The target is a bacterial protein with a GNAT acetyltransferase domain. Its binding site spans helices, strands and loops, and mixes hydrophobic side chains with several arginines.

Target sequence: MKLWIQYLFDTLGLVRVGYTTWSGNYRMIRIGEKLGMTMEGRLRKVRYWKEIYYDSIRMGILREEWNDINK

Starting minibinder, 85 residues: SIIETDDVVIVVEKPPGGGIAIIITPKSPSNRKKAEKTAEEYEKLAVKYIKRKFGVDDDDDIFVMREYNEEKGRFVVAATLADFN

Predicted complex (target, then binder):
């Protein structure tokens, strides 16, 4: 994950990297947290699965934040 | 690889650390909405590519992103399999 994200920042010149997941996918949320990402948004009850409503979760990190963590 | 249409230029790259990156550049400012739609389509294709490459059926383990780079005037779509270890 770190090598892939570094490429997006350094080679492709992105100012931010992020992804969308859902409130029940706590493993995917946890990876974002371990990478130093921020929960940038939560759209409540937009996903319906097996009779339960779930939220859409946006995780993201800025280039400056990534550089501070990974120098 | 490079794919060129009347409205956009598409570049497909294989980043270090695995996965895929797809750069979609509108040929002019008036083509930005078409480039955005193209990027949305390639986002879905990138997920399918990762699923096939790693033999997974579930989107839940895939990092996928689509961002517009204002400085370079282009969309970036990227996807990889999440590493939980």

All structures here are modeled, and every effect on binding is predicted from them rather than measured. Each mutant is built on the template, meaning the best design so far, and compared with it. Substituted residues always belong to the binder.

The first mutant changes methionine 65 to isoleucine and glutamate 67 to glutamine, both in strand 4. Met65 rests on the target's Leu14 and Val17, while Glu67 forms salt bridges with its Arg16 and Arg58. The pair is predicted to be neutral and is not kept. Ile65 only grazes the target, and Gln67 hydrogen bonds to the Arg16 backbone, perhaps offsetting the lost charge pairing.

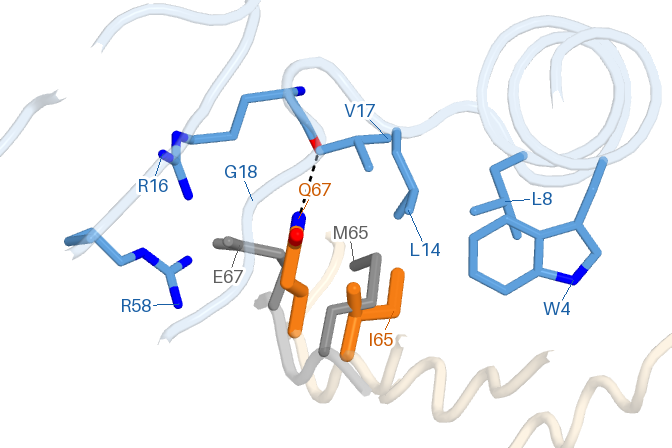
Methionine 65 to isoleucine and glutamate 67 to glutamine, with old side chains gray, new ones orange, and target residues, including Leu14, Arg16 and Arg58, blue. Throughout, dashed lines are the polar contacts of just the one model drawn; some don't hold up in repeat predictions, and the text doesn't count them.

Next come alanine 21 to serine in strand 3 and alanine 79 to leucine in strand 5. Ala21 brushes the target's Tyr7 and Leu12, and Ala79 its Trp4. Predicted affinity falls sharply. Ser21 hydrogen bonds to Trp4 and Leu79 still hardly reaches it, while the binder's Met65 and Val76 leave target Leu14. The binder seems to shift, though either substitution could be responsible.

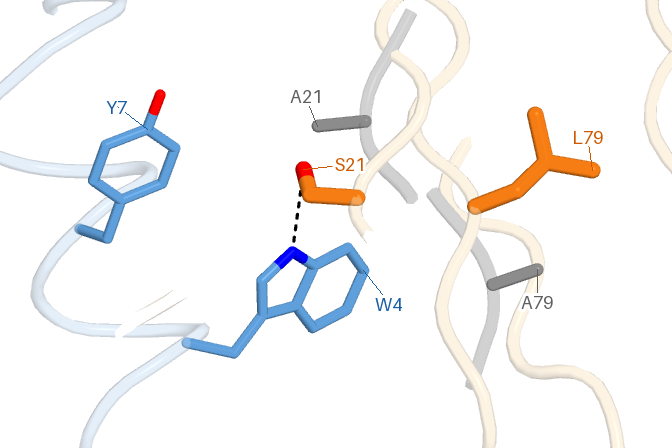
Alanine 21 to serine and alanine 79 to leucine near target Trp4 and Tyr7, with the old binder overlaid on the new pose.

In the loops, lysine 72 to arginine accompanies phenylalanine 84 to glutamine. Lys72 skims the target's Leu12 and Gly13, and Phe84 lies against its helical Arg27, Met28 and Ile31. Predicted affinity is about unchanged. Arg72 hydrogen bonds to the backbone of target Thr11, and Gln84 leaves the helix. Either the effects cancel or the ring contributes little.

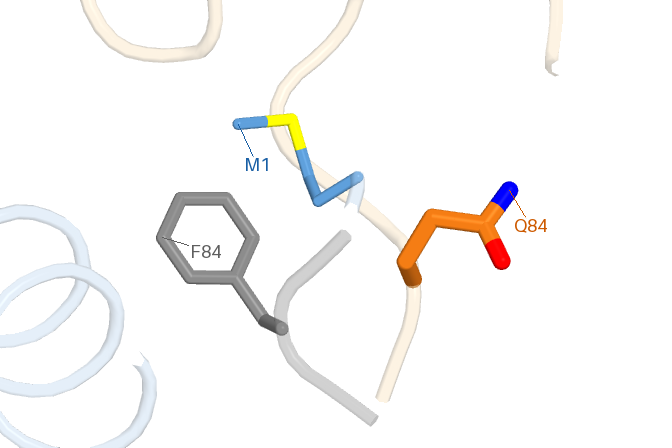
Phenylalanine 84 to glutamine near target Met1, with the old binder overlaid on the new pose.

Changing phenylalanine 84 to tyrosine alone adds a hydroxyl to the ring on that helix. The calculation has no real preference. Tyr84 trades the earlier contacts for target Lys34, suggesting that the original arrangement is dispensable.

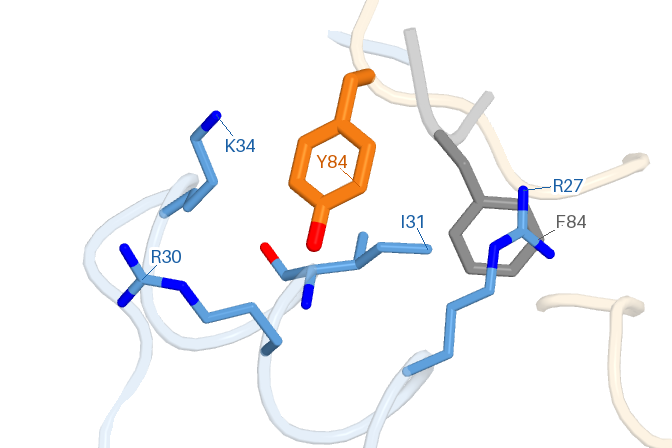
Phenylalanine 84 to tyrosine beside target Arg27, Ile31 and Lys34, with the old binder overlaid on the new pose.

Another mutant combines aspartate 60 to threonine with glutamate 67 to arginine. Asp60, in a loop, hydrogen bonds to the target's Trp22 and Asn25, while Glu67 pairs with its arginines. The mutant is strongly disfavored by the calculation, and the binder cannot be placed reliably. Repulsion between Arg67 and the target's Arg16 and Arg58 is plausible, but losing Asp60 may also matter.

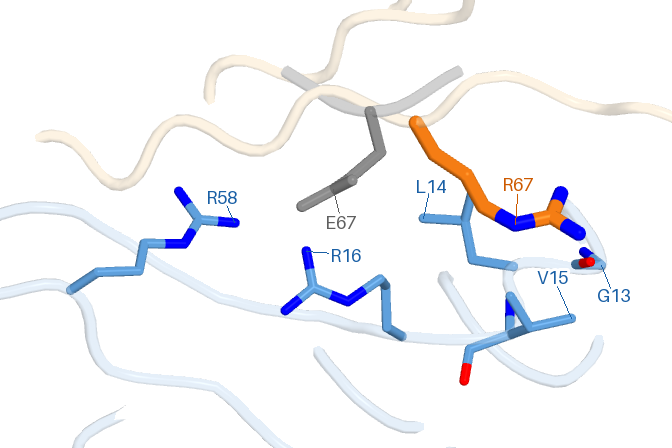
Glutamate 67 to arginine near target Arg16 and Arg58, with the mutant overlaid on the template's pose.

Threonine 80 to aspartate alters a strand 5 residue that touches the target's Met1 and Trp4. This mutant is predicted to bind more weakly. Asp80 retains only Trp4, and the binder's Phe84 loses target Arg27 and Met28. A carboxylate is costly to pull out of water, so it probably suits this nonpolar patch poorly.

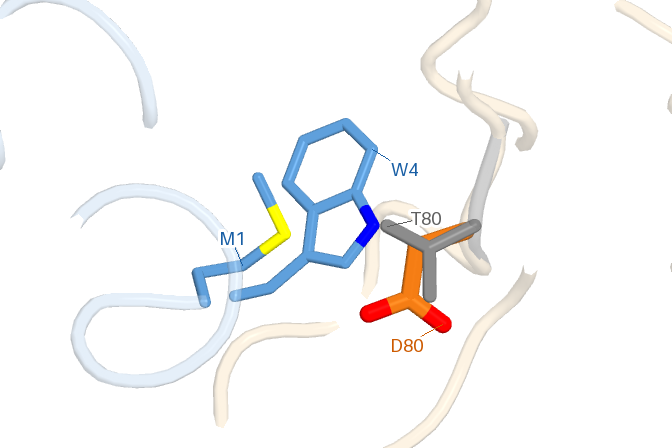
Threonine 80 to aspartate beside target Met1 and Trp4.

Glutamate 71 to serine shortens a loop residue in glancing contact with the target's Gly13, Val15 and Arg63. The substitution is predicted to be neutral. Ser71 makes no lasting contact, consistent with a peripheral position.

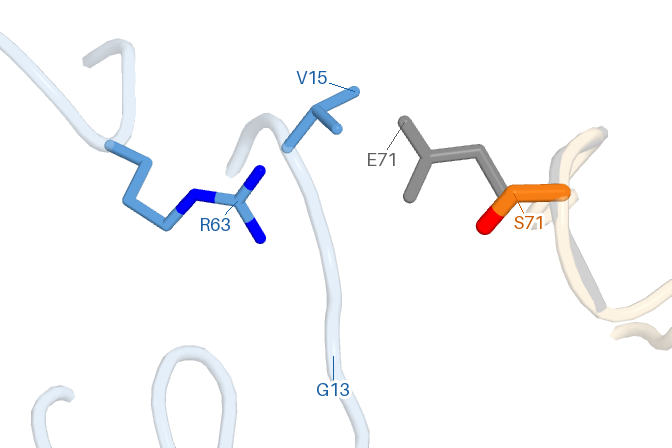
Glutamate 71 to serine near target Gly13, Val15 and Arg63.

In strand 2, glutamate 13 to tyrosine replaces a hydrogen-bond partner of target Tyr7. It is expected to reduce affinity greatly. Tyr13 leans on target Leu12 instead, and that contact apparently cannot make up for the lost bond or the added bulk.

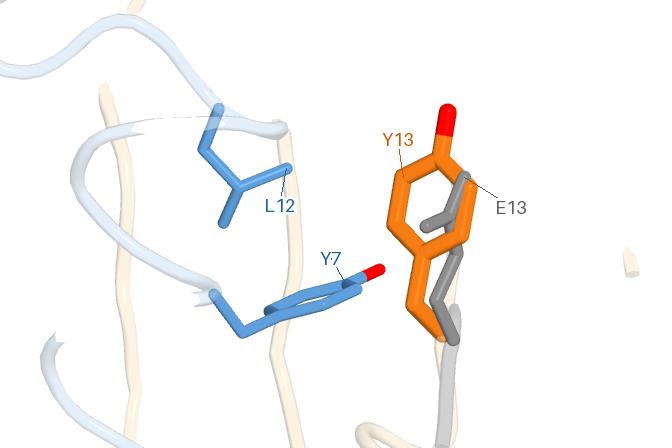
Glutamate 13 to tyrosine with target Tyr7 and Leu12.

Alanine 78 to tyrosine is then paired with alanine 82 to phenylalanine. Ala78, in strand 5, sits against the target's Trp4 and Leu8, and Ala82, in a loop, against its Met28. Predicted affinity falls steeply, and no dependable binding arrangement emerges. Where a methyl group already reaches the target, a ring may not fit, although neither position is tested alone.

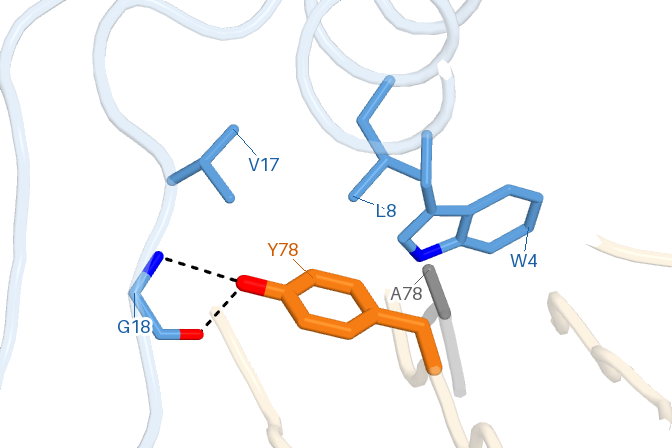
Alanine 78 to tyrosine among target Trp4, Leu8, Val17 and Gly18.

Alanine 79 to aspartate puts a charge in strand 5, where the alanine only brushes target Trp4. This is predicted to be highly deleterious, and the binder's placement becomes uncertain. So faint a contact does not explain the result. Since the mutant containing Leu79 also fares badly, the binder's own fold may need a small residue here.

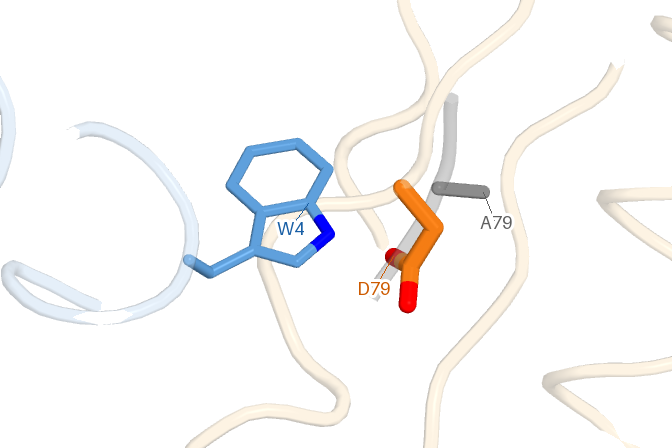
Alanine 79 to aspartate near target Trp4, with the mutant overlaid on the template's pose.

Glutamate 67 to phenylalanine with phenylalanine 84 to valine replaces both the partner of the target's Arg16 and Arg58 and the ring on its helix. The combination is disfavored by the calculation. Phe67 lies against target Leu14 and Arg16 without salt bridges, and Val84 meets target Ile31 and Lys34. Given the earlier tolerance at 84, position 67 is the likelier cause, though this is unproven.

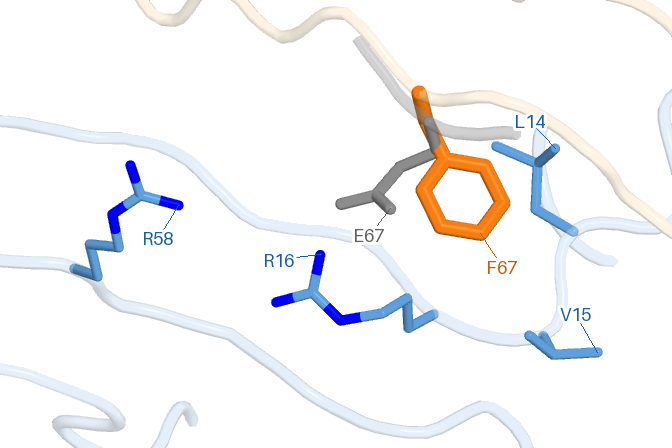
Glutamate 67 to phenylalanine beside target Leu14, Arg16 and Arg58.

The next mutant changes proline 15 to leucine and glutamate 67 to valine. Pro15, in a loop, rests on the target's Trp4 and Tyr7, and Glu67 supplies the salt bridges. Binding is predicted to be weaker. Leu15 keeps both aromatic partners, but the binder's Pro16 loses Tyr7, and Val67 touches only target Leu14. An altered loop, lost charge pairing or both could be responsible.

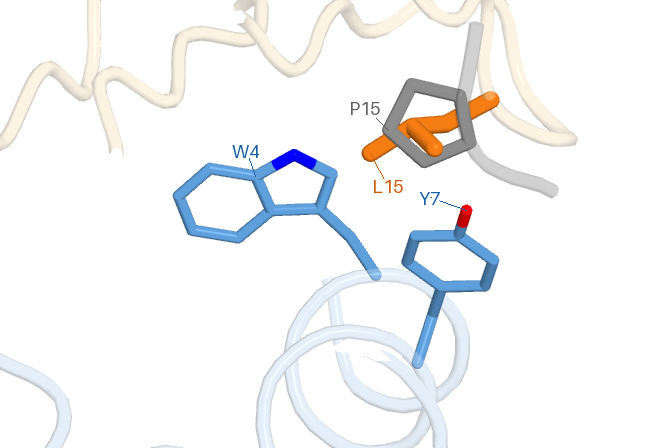
Proline 15 to leucine against target Trp4 and Tyr7.

Phenylalanine 63 to methionine changes a strand 4 residue surrounded by the target's Met1, Trp4, Tyr19 and Met28. The mutant is predicted to bind more tightly and replaces the starting design as the template. Met63 keeps these partners except Trp4, so added contact is not the explanation. A flexible hydrophobic chain may fit this space more comfortably than a rigid ring.

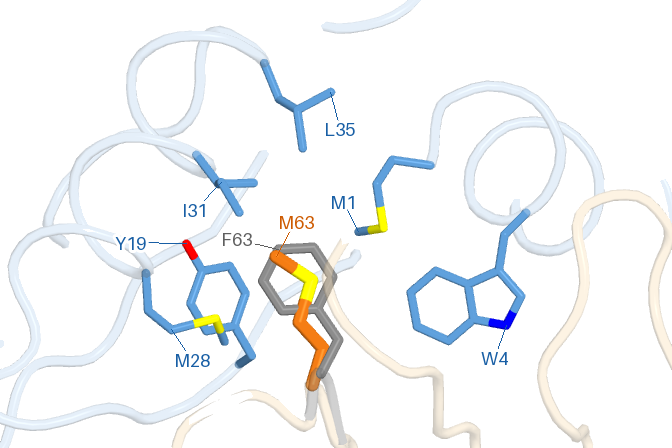
Phenylalanine 63 to methionine among target Met1, Trp4, Tyr19 and Met28.

On this template, isoleucine 23 to leucine moves the branch point of a strand 3 side chain touching target Leu12. Predicted affinity holds about steady, so Ile23 stays. Leu23 makes the same contact, suggesting that either hydrophobic shape serves.

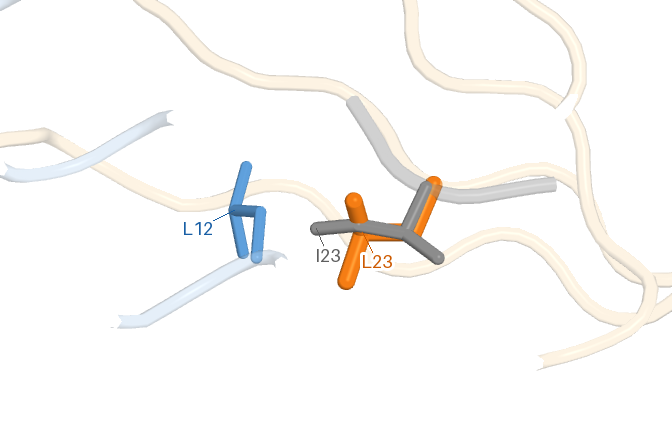
Isoleucine 23 to leucine beside target Leu12.

Methionine 65 to isoleucine now comes with phenylalanine 84 to serine. In this template Met65 contacts the target's Trp4, Leu8, Val17 and Gly18, and Phe84 its Arg27, Met28 and Ile31. The pair is favored by the calculation, and both substitutions join the template. Ile65 keeps Trp4, Leu8 and Gly18, while Ser84 moves to target Lys34. The binder's Ala82 backbone gains a hydrogen bond to Arg27, and its Asp83 bonds to the backbone of target Met1. Isoleucine suits strands, and a smaller residue 84 may let the tail settle, but neither substitution can take the credit alone.

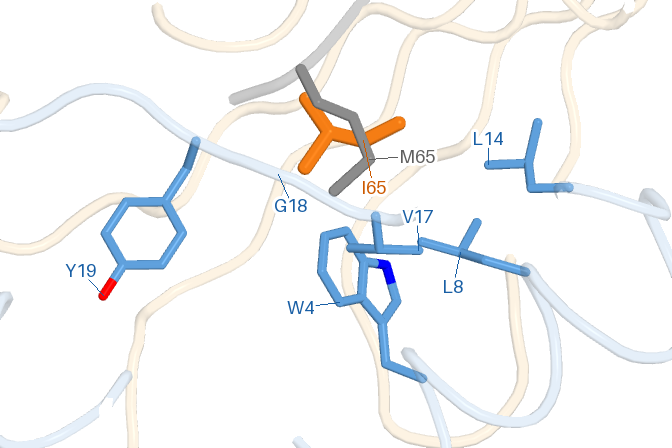
Methionine 65 to isoleucine among target Trp4, Leu8, Val17 and Gly18.

Glycine 19 to asparagine adds a side chain at a loop position with no persistent target contact. The mutant is predicted to bind far more weakly. Asn19 also stays clear of the target, yet the binder's Pro15 and Pro16 lose target Tyr7, and its Asn69 loses the bond to target Gly13, even as strand 3 gains contacts. Glycine may permit a backbone turn that positions the prolines.

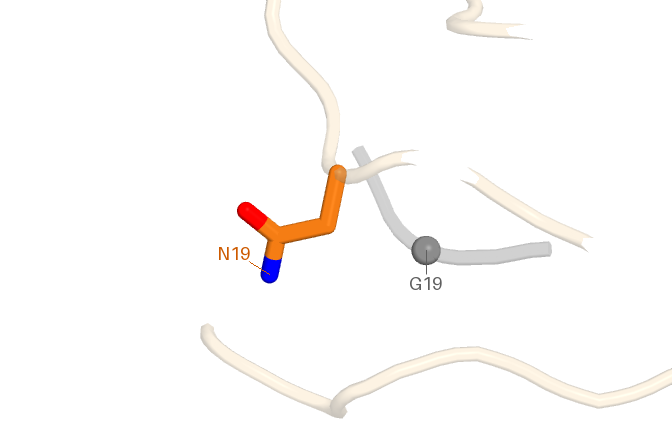
Glycine 19 to asparagine, with the old binder overlaid on the new pose and no target residue close enough to show.

Glycine 19 to asparagine also appears with glutamate 67 to glutamine, where Glu67 now touches target Leu14 as well as bridging to Arg16 and Arg58. The pair is expected to reduce affinity greatly. Asn19 again finds no steady partner, both prolines lose target Tyr7, and Gln67 replaces the salt bridges with a hydrogen bond to Arg16. Asn19 is probably enough to explain this, given its effect alone.

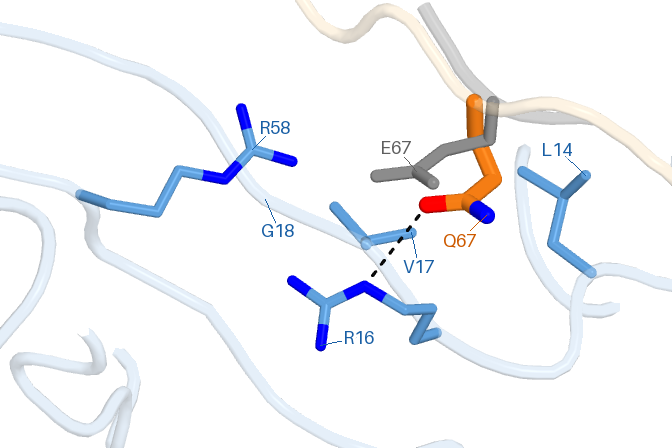
Glutamate 67 to glutamine beside target Leu14, Arg16 and Arg58.

The best design overall carries phenylalanine 63 to methionine, methionine 65 to isoleucine and phenylalanine 84 to serine. It is predicted to bind far more tightly than the starting design, and its interface is modeled with confidence.

Final sequence: SIIETDDVVIVVEKPPGGGIAIIITPKSPSNRKKAEKTAEEYEKLAVKYIKRKFGVDDDDDIMVIREYNEEKGRFVVAATLADSN

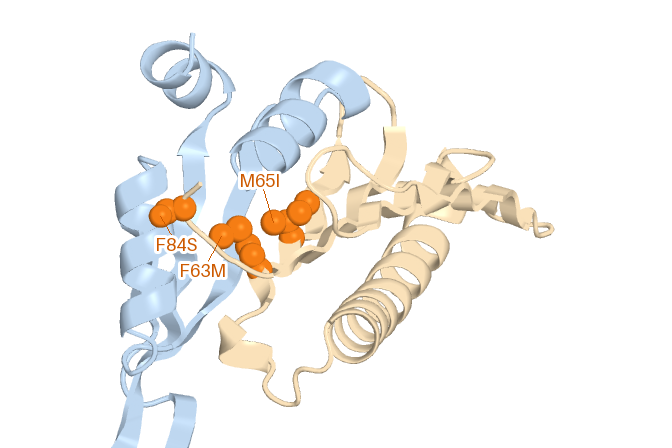
The whole final complex, with the target pale blue, the binder pale orange and the substituted side chains as orange spheres.

The predictions favor a binder whose strands present a largely hydrophobic face of modest bulk: flexible Met63 against the target's Met1, Tyr19 and Met28, Ile65 and small Ala78 against its Trp4 and Leu8, uncharged Thr80 by its Met1, and isoleucine or leucine at 23 by its Leu12. Around that face, they favor keeping the binder's Pro15 and Pro16 on target Tyr7, along with polar partners: Glu13 for that same tyrosine, Asp60 for target Trp22 and Asn25, and Glu67 for target Arg16 and Arg58. The evidence for binder positions 15, 60, 65, 67 and 78 comes only from paired substitutions, and glutamine at 67 is tolerated in one pair. Position 84 needs no ring.

The calculation disfavors aspartate at 79 or 80, tyrosine at 13, aromatic rings at 78 and 82 together, and the mutants with a positive or hydrophobic residue at 67. It also favors preserving the binder's Gly19 and Ala79, which touch the target little or not at all but may hold the binding surface in shape.